Biochemist: An aspartate on one of the target's helices sits in a cluster of antibody hydroxyl groups. What are we looking at?

Structural biologist: An antibody Fv modeled against a DUF3168 domain-containing protein from Sphingomonas. All structures and binding effects here are computed, and none has been tested by experiment.

Biochemist: The target sequence is: MSSPIAAAELGIFDALSAGVTLAPVFQDVPDGTTAPIVILAELSGDPIGGKGSRSLRLSLTVTTEVWQEQRQPILDLQEEVRVAIDGRKLLVDGYEVTMISAGSEARQVGPAQYFGTSTFDGFVTPA

The starting Fv is: VH: QVKLVESGGGVVQPGRSLRLSCEASGFTFSDYNMHWVRQAPGKGLEWVAVILAVTGSTYYADSVKGRFTISRDNSKNTVFMQMDSLRAEDTAVYYCHRPDERGGILTSYWGQGTLVTVSS VL: DIQMTQSPSTLSASVGDRVTITCRASQSILDMLAWYQQKAGKAPKLLIYKASTLESGVPSRFSGSGSETDFTLTISSLQPDDVATYYCQQYLGTTVTFGQGTKVEIK

Folding the sequences together gives this model.
């Protein structure tokens, strides 16, 4: 049986990969990878519950990047990321993972380059 | 099973308009991006437009920008394409298609096409 | 738009020959490339996706390779049923583009 954080990572990655159509989703980015791209950038968990509990409170950061002059493509990509996981119950390896959107930002970082961050708070508990 | 049926093609003069429809069944229509692809007689495939499921945003090939408009009505399981200012170069069979669940992979879910002929 | 350039435009080969078709993208598309077979009067049929993954039910004589900008479709032993036009297609991002097509004929 995997750890709760490992199960959460897998469940979130699978949900993002299934729901995002506008870019590949990575946990580990290969050298030379270009935009468009979605990265599962950070996932952390704090223990909750009593002794012996395997439940965690989760914080997730997903980053996005597009190489386009217009802003709309990064906004479309971020909304796909949100819809893929926001409020969904993910069942993986005997755990239930739930993530709720906590916000997103998109910035123009170059003439034809946009970078975005999306944050989520949630829980993983034994199913 | 997944079924796509295009309609609305015909013969029109240059500068005129046509509206294509594609009725879908056999899947949850609102979950999928929908595309139009065309093929001129004796020529290769050319992607034309997409409408995104999640945001409703639309994107177009450069050859049709400003003249064609893709839209959808999820209550009727139908995708449309309004084609304005038609040119002889727009003569083609027009297919709607649904990508696989993982978007960006074109699959065997194509309609049988509708012919648009633009000639004087 | 990402331009996809196929070669050759037409290819004639004998039954049993190894056939190679190439496709080049104007910028990196990672492995987001598909190959289609289209027979006259029919819709395209997916053969390969993610550059090298064979679609279910496609004969094993078909294979794909490549990444980034340069991709190859190989038919290890050409059969009469393989007479068709073959297209590559990129699917990175919001747009889709096809190569110009390669018509494969039996000599």
């Amino acid at each position: 049986m995997s750890s709760p954080i490992a199960a959460a990572e897998l469940g979130i990655f699978d949900a993002l990969s299934a729901g995002v159509t506008l870019a590949p989703v990575f946990q580990d980015v290969p050298d030379g990878t270009t935009a468009p791209i979605v990265i599962l950038a950070e996932l952390s968990g704090d223990p909750i519950g009593g002794k012996g509990s395997r439940s965690l409170r989760l914080s997730l950061t997903v980053t996005t990047e597009v190489w386009q002059e217009q802003r709309q493509p990064i906004l479309d990509l971020q909304e796909e990321v949100r819809v893929a996981i926001d409020g969904r119950k993910l069942l993986v390896d005997g755990y239930e993972v739930t993530m709720i959107s906590a916000g997103s930002e998109a910035r123009q970082v170059g003439p034809a380059q946009y970078f975005g961050t999306s944050t989520f708070d949630g829980f993983v508990t034994p199913a | 099973q997944v079924k796509l049926v295009e309609s609305g093609g015909g013969v029109v003069q240059p500068g005129r308009s046509l509206r294509l429809s594609c009725e879908a069944s056999g899947f949850t229509f609102s979950d999928y991006n929908m595309h139009w692809v065309r093929q001129a007689p004796g020529k290769g495939l050319e992607w034309v437009a997409v409408i995104l499921a999640v945001t409703g945003s639309t994107y177009y090939a450069d050859s049709v920008k400003g003249r064609f408009t893709i839209s959808r009505d999820n209550s009727k399981n139908t995708v449309f394409m309004q084609m304005d200012s038609l040119r002889a170069e727009d003569t083609a069979v027009y297919y709607c298609h649904r990508p696989d669940e993982r978007g960006g992979i074109l699959t065997s879910y194509w309609g049988q096409g509708t012919l648009v002929t633009v000639s004087s | 738009d990402i331009q996809m350039t196929q070669s050759p435009s037409t290819l004639s080969a004998s039954v049993g020959d190894r056939v190679t078709i190439t496709c080049r993208a104007s910028q990196s598309i990672l492995d987001m490339l598909a190959w289609y077979q289209q027979k006259a009067g029919k819709a395209p049929k997916l053969l390969i996706y993610k550059a090298s993954t064979l679609e279910s039910g496609v004969p094993s004589r078909f294979s794909g390779s490549g990444s980034e900008t340069d991709f190859t479709l190989t038919i290890s032993s050409l059969q009469p049923d393989d007479v068709a036009t073959y297209y590559c297609q990129q699917y990175l991002g919001t747009t889709v583009t096809f190569g110009q097509g390669t018509k494969v004929e039996i000599k």

Numbering runs sequentially along each chain. Where do they meet?

Structural biologist: I call antibody residues heavy-chain or light-chain; the rest are the target's. That aspartate, Asp76, hydrogen-bonds with heavy-chain Thr55, Ser57 and Tyr59 in CDR-H2. The light chain lies against target loops around Pro24 and Pro36. Each round mutates the parent sequence, the best design so far, and is compared with it.

Biochemist: Round one is heavy-chain Leu52Gln + light-chain Ser28Thr. What happens?

Structural biologist: The leucine, in CDR-H2, rests against Leu22 and Asp76, while the CDR-L1 serine grazes Thr34. Predicted affinity decreases sharply, and no reliable pose emerges. A polar amide may be a poor neighbor for Leu22, though the two mutations cannot be separated.

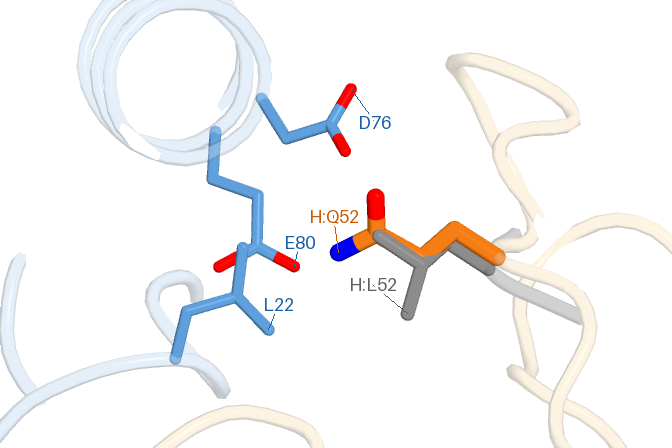
Heavy-chain Leu52Gln overlaid on the parent pose near Leu22, Asp76 and Glu80, with the old side chain gray, the new one orange and target residues blue. Dashes in these pictures mark polar contacts in a single prediction; some don't hold up in repeat predictions, and the text doesn't count them.

Biochemist: What about heavy-chain Asn33His + light-chain Thr94Val?

Structural biologist: The CDR-H1 asparagine hydrogen-bonds to Thr21, and the CDR-L3 threonine lies against Leu22. Predicted binding is much weaker, with no dependable placement of the antibody. A histidine ring may not reproduce the amide's hydrogen bond, but the lost threonine hydroxyl could also matter.

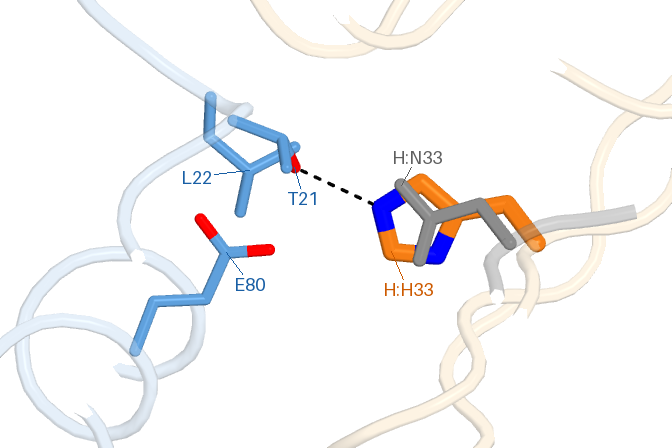
Heavy-chain Asn33His with Thr21, Leu22 and Glu80.

Biochemist: And heavy-chain Arg102Glu + light-chain Gly93Asn?

Structural biologist: The CDR-H3 arginine has no consistent target contact, and the CDR-L3 glycine just brushes Thr21, Leu22 and Pro36. The pair is predicted to diminish binding greatly, leaving the pose uncertain. Such sparse contacts explain little. Reversing the charge could disfavor an acidic target, or the light-chain loop may need glycine's flexibility.

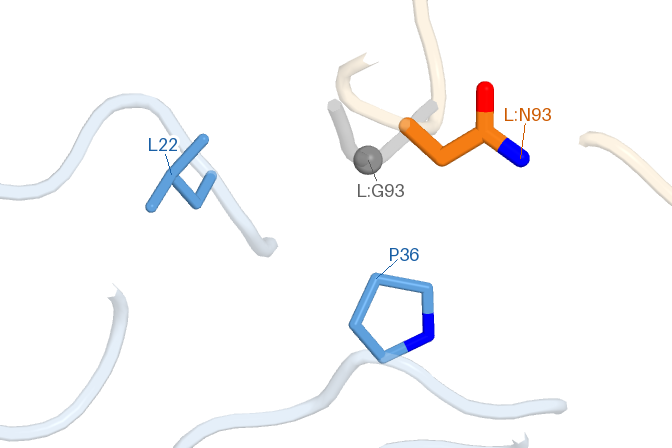
Light-chain Gly93Asn with Leu22 and Pro36.

Biochemist: Round four brings heavy-chain Gly103Val + light-chain Gly93Leu.

Structural biologist: The CDR-H3 glycine skims Thr21, and the light-chain glycine is the one just described. This variant is predicted to bind far more weakly. Yet light-chain Leu93 meets Pro36, heavy-chain Val103 grazes Ser17, heavy-chain Gly104 forms a backbone hydrogen bond with Ser17, and heavy-chain Ile105 reaches Thr21 and Ala23. Those gains do not explain the decline; replacing either glycine might strain its loop.

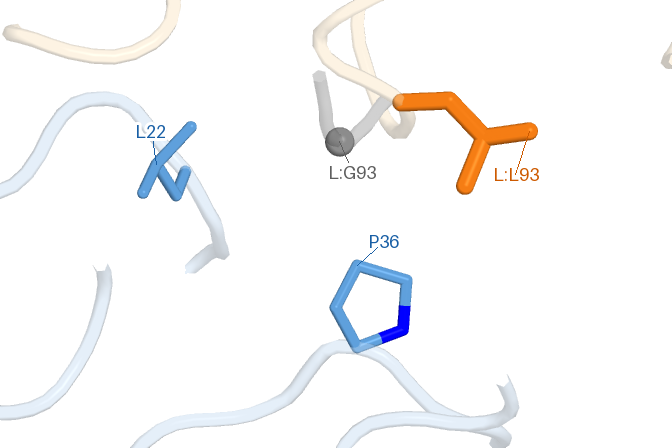
Light-chain Gly93Leu with Leu22 and Pro36.

Biochemist: How does heavy-chain Val54Arg fare on its own?

Structural biologist: This CDR-H2 valine nestles against Glu79, Glu80 and Val83. Predicted affinity decreases steeply, and the complex has no well-defined pose. Nearby glutamates might seem to invite arginine, but I infer that the spot suits a compact nonpolar group lying against Val83 and the glutamates' carbon stems.

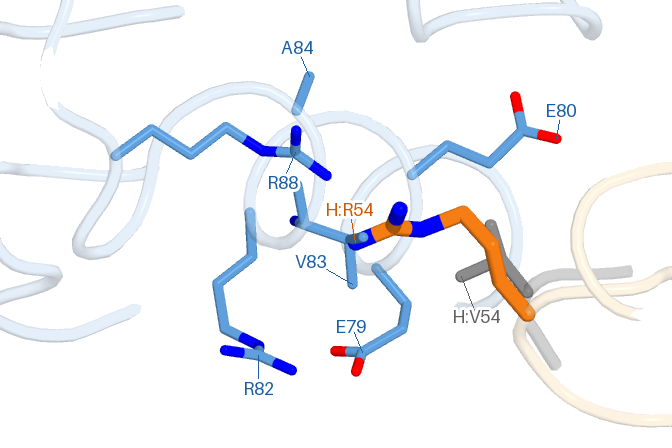
Heavy-chain Val54Arg overlaid on the parent pose near Glu79, Glu80, Arg82 and Val83.

Biochemist: What of light-chain Leu30Asn + light-chain Gly93Asp?

Structural biologist: The CDR-L1 leucine covers Pro24, Phe26 and Thr33, and the glycine lies lightly against Thr21, Leu22 and Pro36. Predicted binding is far weaker, without a trustworthy pose. Asparagine probably suits the proline and phenylalanine rings poorly, and aspartate adds charge near nonpolar residues. Either could be responsible, so the starting Fv remains the parent sequence.

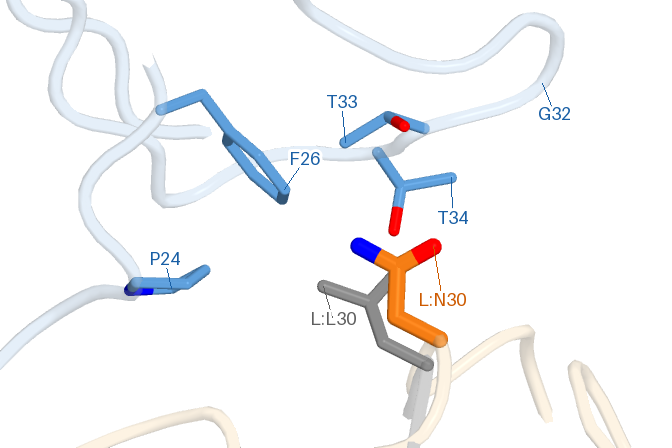
Light-chain Leu30Asn with Pro24, Phe26, Thr33 and Thr34.

Biochemist: Round seven is heavy-chain Gly103Met + heavy-chain Thr107Asp.

Structural biologist: Both are in CDR-H3, where the glycine skims Thr21 and the threonine has no persistent target contact. Predicted affinity increases, and this becomes the parent sequence. The methionine settles against Ala23, while the aspartate makes no regular contact. A flexible nonpolar side chain plausibly adds buried surface, although the aspartate could contribute by shaping the loop.

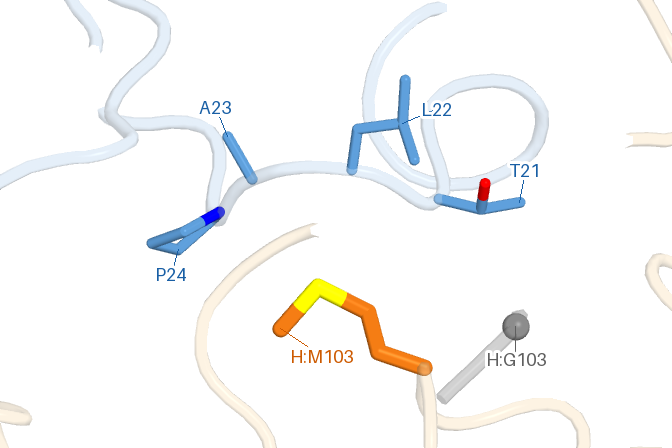
Heavy-chain Gly103Met with Thr21, Leu22, Ala23 and Pro24.

Biochemist: What does heavy-chain Tyr59Glu do?

Structural biologist: The tyrosine rests on Pro73 and hydrogen-bonds to Asp76. The mutation is predicted to diminish binding severely, and no convincing pose remains. Glutamate removes both ring and hydroxyl, and probably sets one negative charge against another at Asp76.

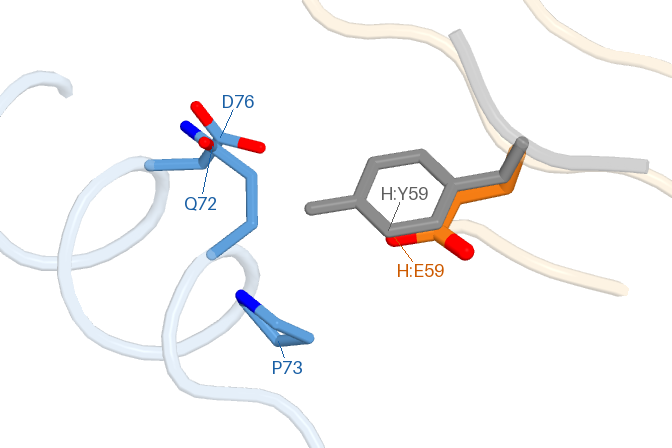
Heavy-chain Tyr59Glu overlaid on the parent pose near Gln72, Pro73 and Asp76.

Biochemist: And light-chain Ser28Leu?

Structural biologist: In the current parent sequence, that serine has a backbone hydrogen bond with Thr34. Predicted binding is weaker. The leucine leans on Thr34 in place of that bond, and light-chain Leu92 loses touch with Pro24. The extra bulk may nudge the light chain out of position, so the serine stays.

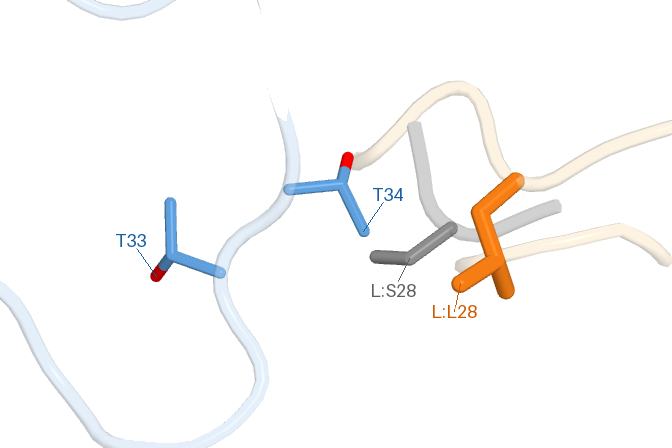
Light-chain Ser28Leu with Thr33 and Thr34.

Biochemist: Round ten is heavy-chain Ile105Arg.

Structural biologist: This CDR-H3 isoleucine has no lasting contact with the target. The variant is predicted to bind more tightly and becomes the parent sequence. The new arginine makes no stable contact either, but heavy-chain Arg102 now lies against Ala18, Gly19 and Thr21. Heavy-chain Met103 leaves Ala23, and light-chain Thr94 leaves Leu22. The benefit looks indirect, perhaps through a rearranged CDR-H3 or added positive charge near an acidic target.

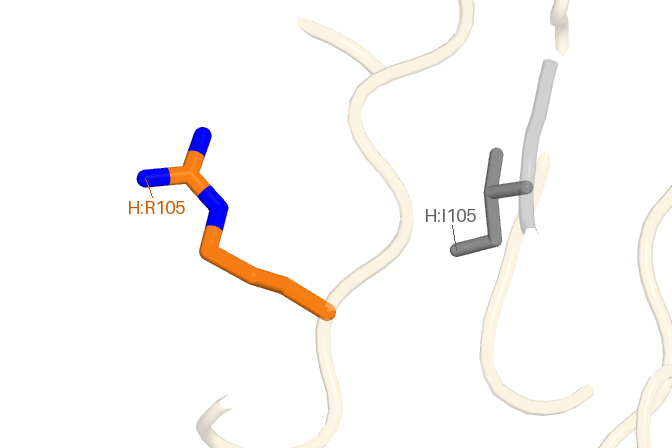
Heavy-chain Ile105Arg, with the old binder overlaid on the new pose and no target residue close enough to draw.

Biochemist: How about heavy-chain Tyr59Val + light-chain Leu92Lys?

Structural biologist: The tyrosine still engages Pro73 and Asp76, and the CDR-L3 leucine contacts Pro24 and Pro36. Predicted affinity decreases drastically, with the pose unresolved. Valine cannot supply the hydrogen bond, and lysine brings charge to a nonpolar proline surface. Both are plausible causes.

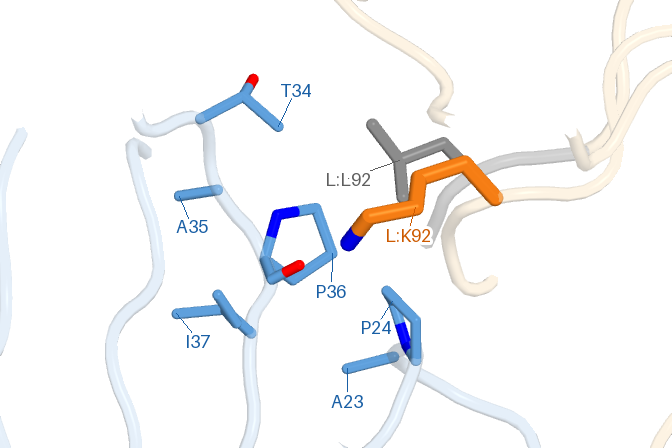
Light-chain Leu92Lys overlaid on the parent pose near Pro24, Ala35 and Pro36.

Biochemist: And heavy-chain Val54Ala + heavy-chain Met103Arg?

Structural biologist: The valine sits against Glu79, Glu80 and Val83. The methionine now touches Ala18 and shares a backbone hydrogen bond with Ser17. This combination is predicted to bind much more weakly and yields no credible pose. Alanine may underfill the spot where arginine seemed too large, but a charge replacing methionine could also be at fault.

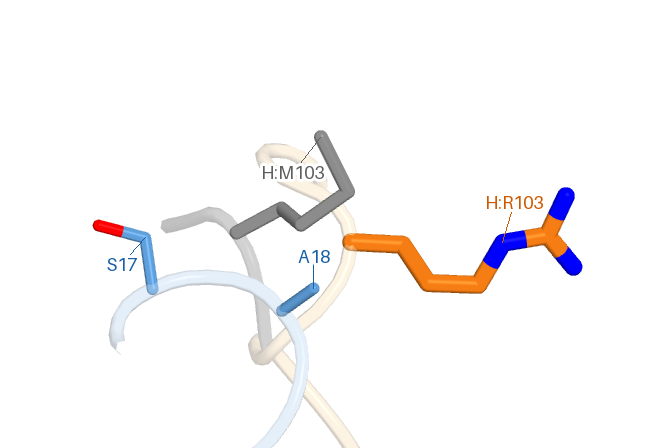
Heavy-chain Met103Arg overlaid on the parent pose near Ser17 and Ala18.

Biochemist: What happens with heavy-chain Tyr59Trp?

Structural biologist: Again the starting point is a ring on Pro73 and a hydroxyl bonded to Asp76. Predicted binding is far weaker. The pose shifts, putting the tryptophan against Pro111 and Ala112. Heavy-chain Arg102 loses Ala18 and Gly19, and heavy-chain Met103 loses its bond with Ser17. Taken with the glutamate and valine variants, this suggests that the site needs tyrosine's particular shape and hydroxyl.

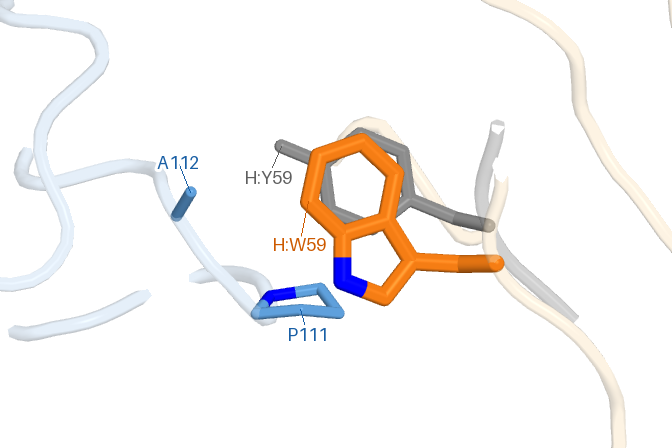
Heavy-chain Tyr59Trp with Pro111 and Ala112, the old binder overlaid on the new pose.

Biochemist: Round fourteen pairs heavy-chain Asn33His + heavy-chain Leu52Tyr.

Structural biologist: The asparagine bonds to Thr21, and the leucine touches Leu22 and Asp76. Together the mutations are predicted to diminish binding heavily, and the antibody finds no reliable position. Two rings may crowd this part of the interface. Neither position is ever mutated alone, so their individual roles stay uncertain.

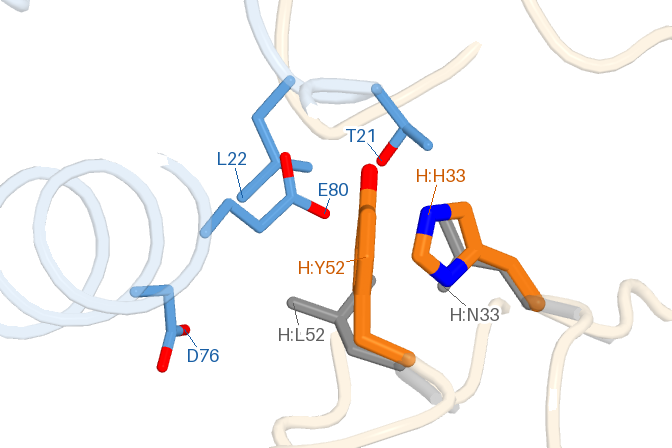
Heavy-chain Leu52Tyr + heavy-chain Asn33His overlaid on the parent pose near Thr21, Leu22, Asp76 and Glu80.

Biochemist: What about heavy-chain Glu101Gln + light-chain Leu92Val?

Structural biologist: The CDR-H3 glutamate only grazes Thr21, and the leucine contacts Pro24 and Pro36. The pair is predicted to boost binding and is carried forward. The glutamine lies against Thr21 and hydrogen-bonds to its backbone, while the valine keeps both proline contacts. Light-chain Gln27 gains a hydrogen bond to the Ala35 backbone and a contact with Trp67, and light-chain Thr94 returns to Leu22. An amide can donate a hydrogen bond where a carboxylate cannot, and the smaller valine may let the light chain settle closer. Their shares of the gain are unknown.

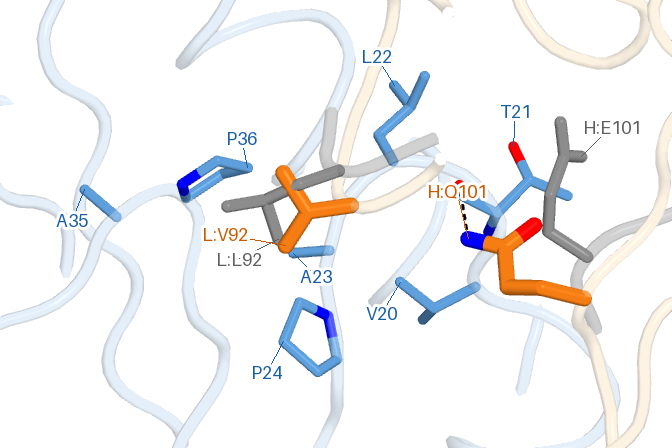
Light-chain Leu92Val + heavy-chain Glu101Gln with Thr21, Leu22, Pro24 and Pro36.

Biochemist: Which design comes out best overall?

Structural biologist: That one, carrying heavy-chain Glu101Gln + Gly103Met + Ile105Arg + Thr107Asp and light-chain Leu92Val. Its modeled interface is confident, and predicted binding is much stronger than at the start.

Its sequence is: VH: QVKLVESGGGVVQPGRSLRLSCEASGFTFSDYNMHWVRQAPGKGLEWVAVILAVTGSTYYADSVKGRFTISRDNSKNTVFMQMDSLRAEDTAVYYCHRPDQRMGRLDSYWGQGTLVTVSS VL: DIQMTQSPSTLSASVGDRVTITCRASQSILDMLAWYQQKAGKAPKLLIYKASTLESGVPSRFSGSGSETDFTLTISSLQPDDVATYYCQQYVGTTVTFGQGTKVEIK

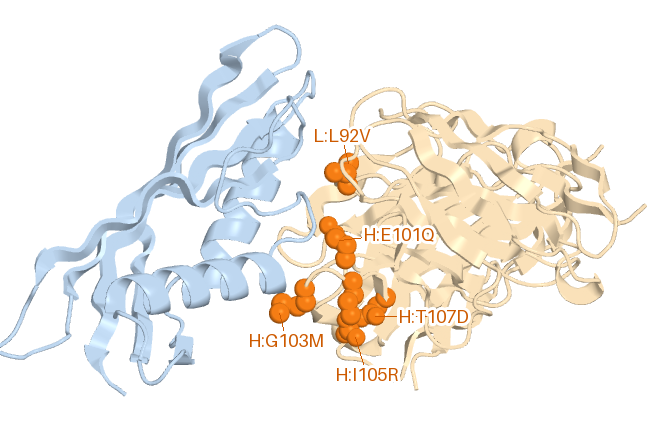
The whole final complex, with the target pale blue, the binder pale orange and side chains that differ from the start as orange spheres.

Biochemist: So what does this target want from a binder?

Structural biologist: On the helix around Asp76, the predictions favor keeping CDR-H2 intact. Heavy-chain Thr55, Ser57 and Tyr59 offer hydroxyls to the aspartate, while heavy-chain Leu52 and Val54 fit nonpolar side chains against Leu22 and Val83. Single mutations make the case clearest for the tyrosine and valine.

Around Pro24, Phe26 and Pro36, they favor aliphatic residues such as light-chain Leu30 and Val92, with small light-chain Ser28 and Gly93 nearby. Thr21 appears to suit neutral amides, supplied by heavy-chain Asn33 and Gln101. CDR-H3 offers the most room for change, ending with heavy-chain Arg102 and Met103 along the stretch from Ser17 to Thr21, apparently helped indirectly by heavy-chain Arg105.

The predictions argue against negative charge facing Asp76 and oversized replacements in CDR-H2. Less certainly, since those mutations come in pairs, they also discourage polar or charged groups on the proline patch and any replacement of light-chain Gly93.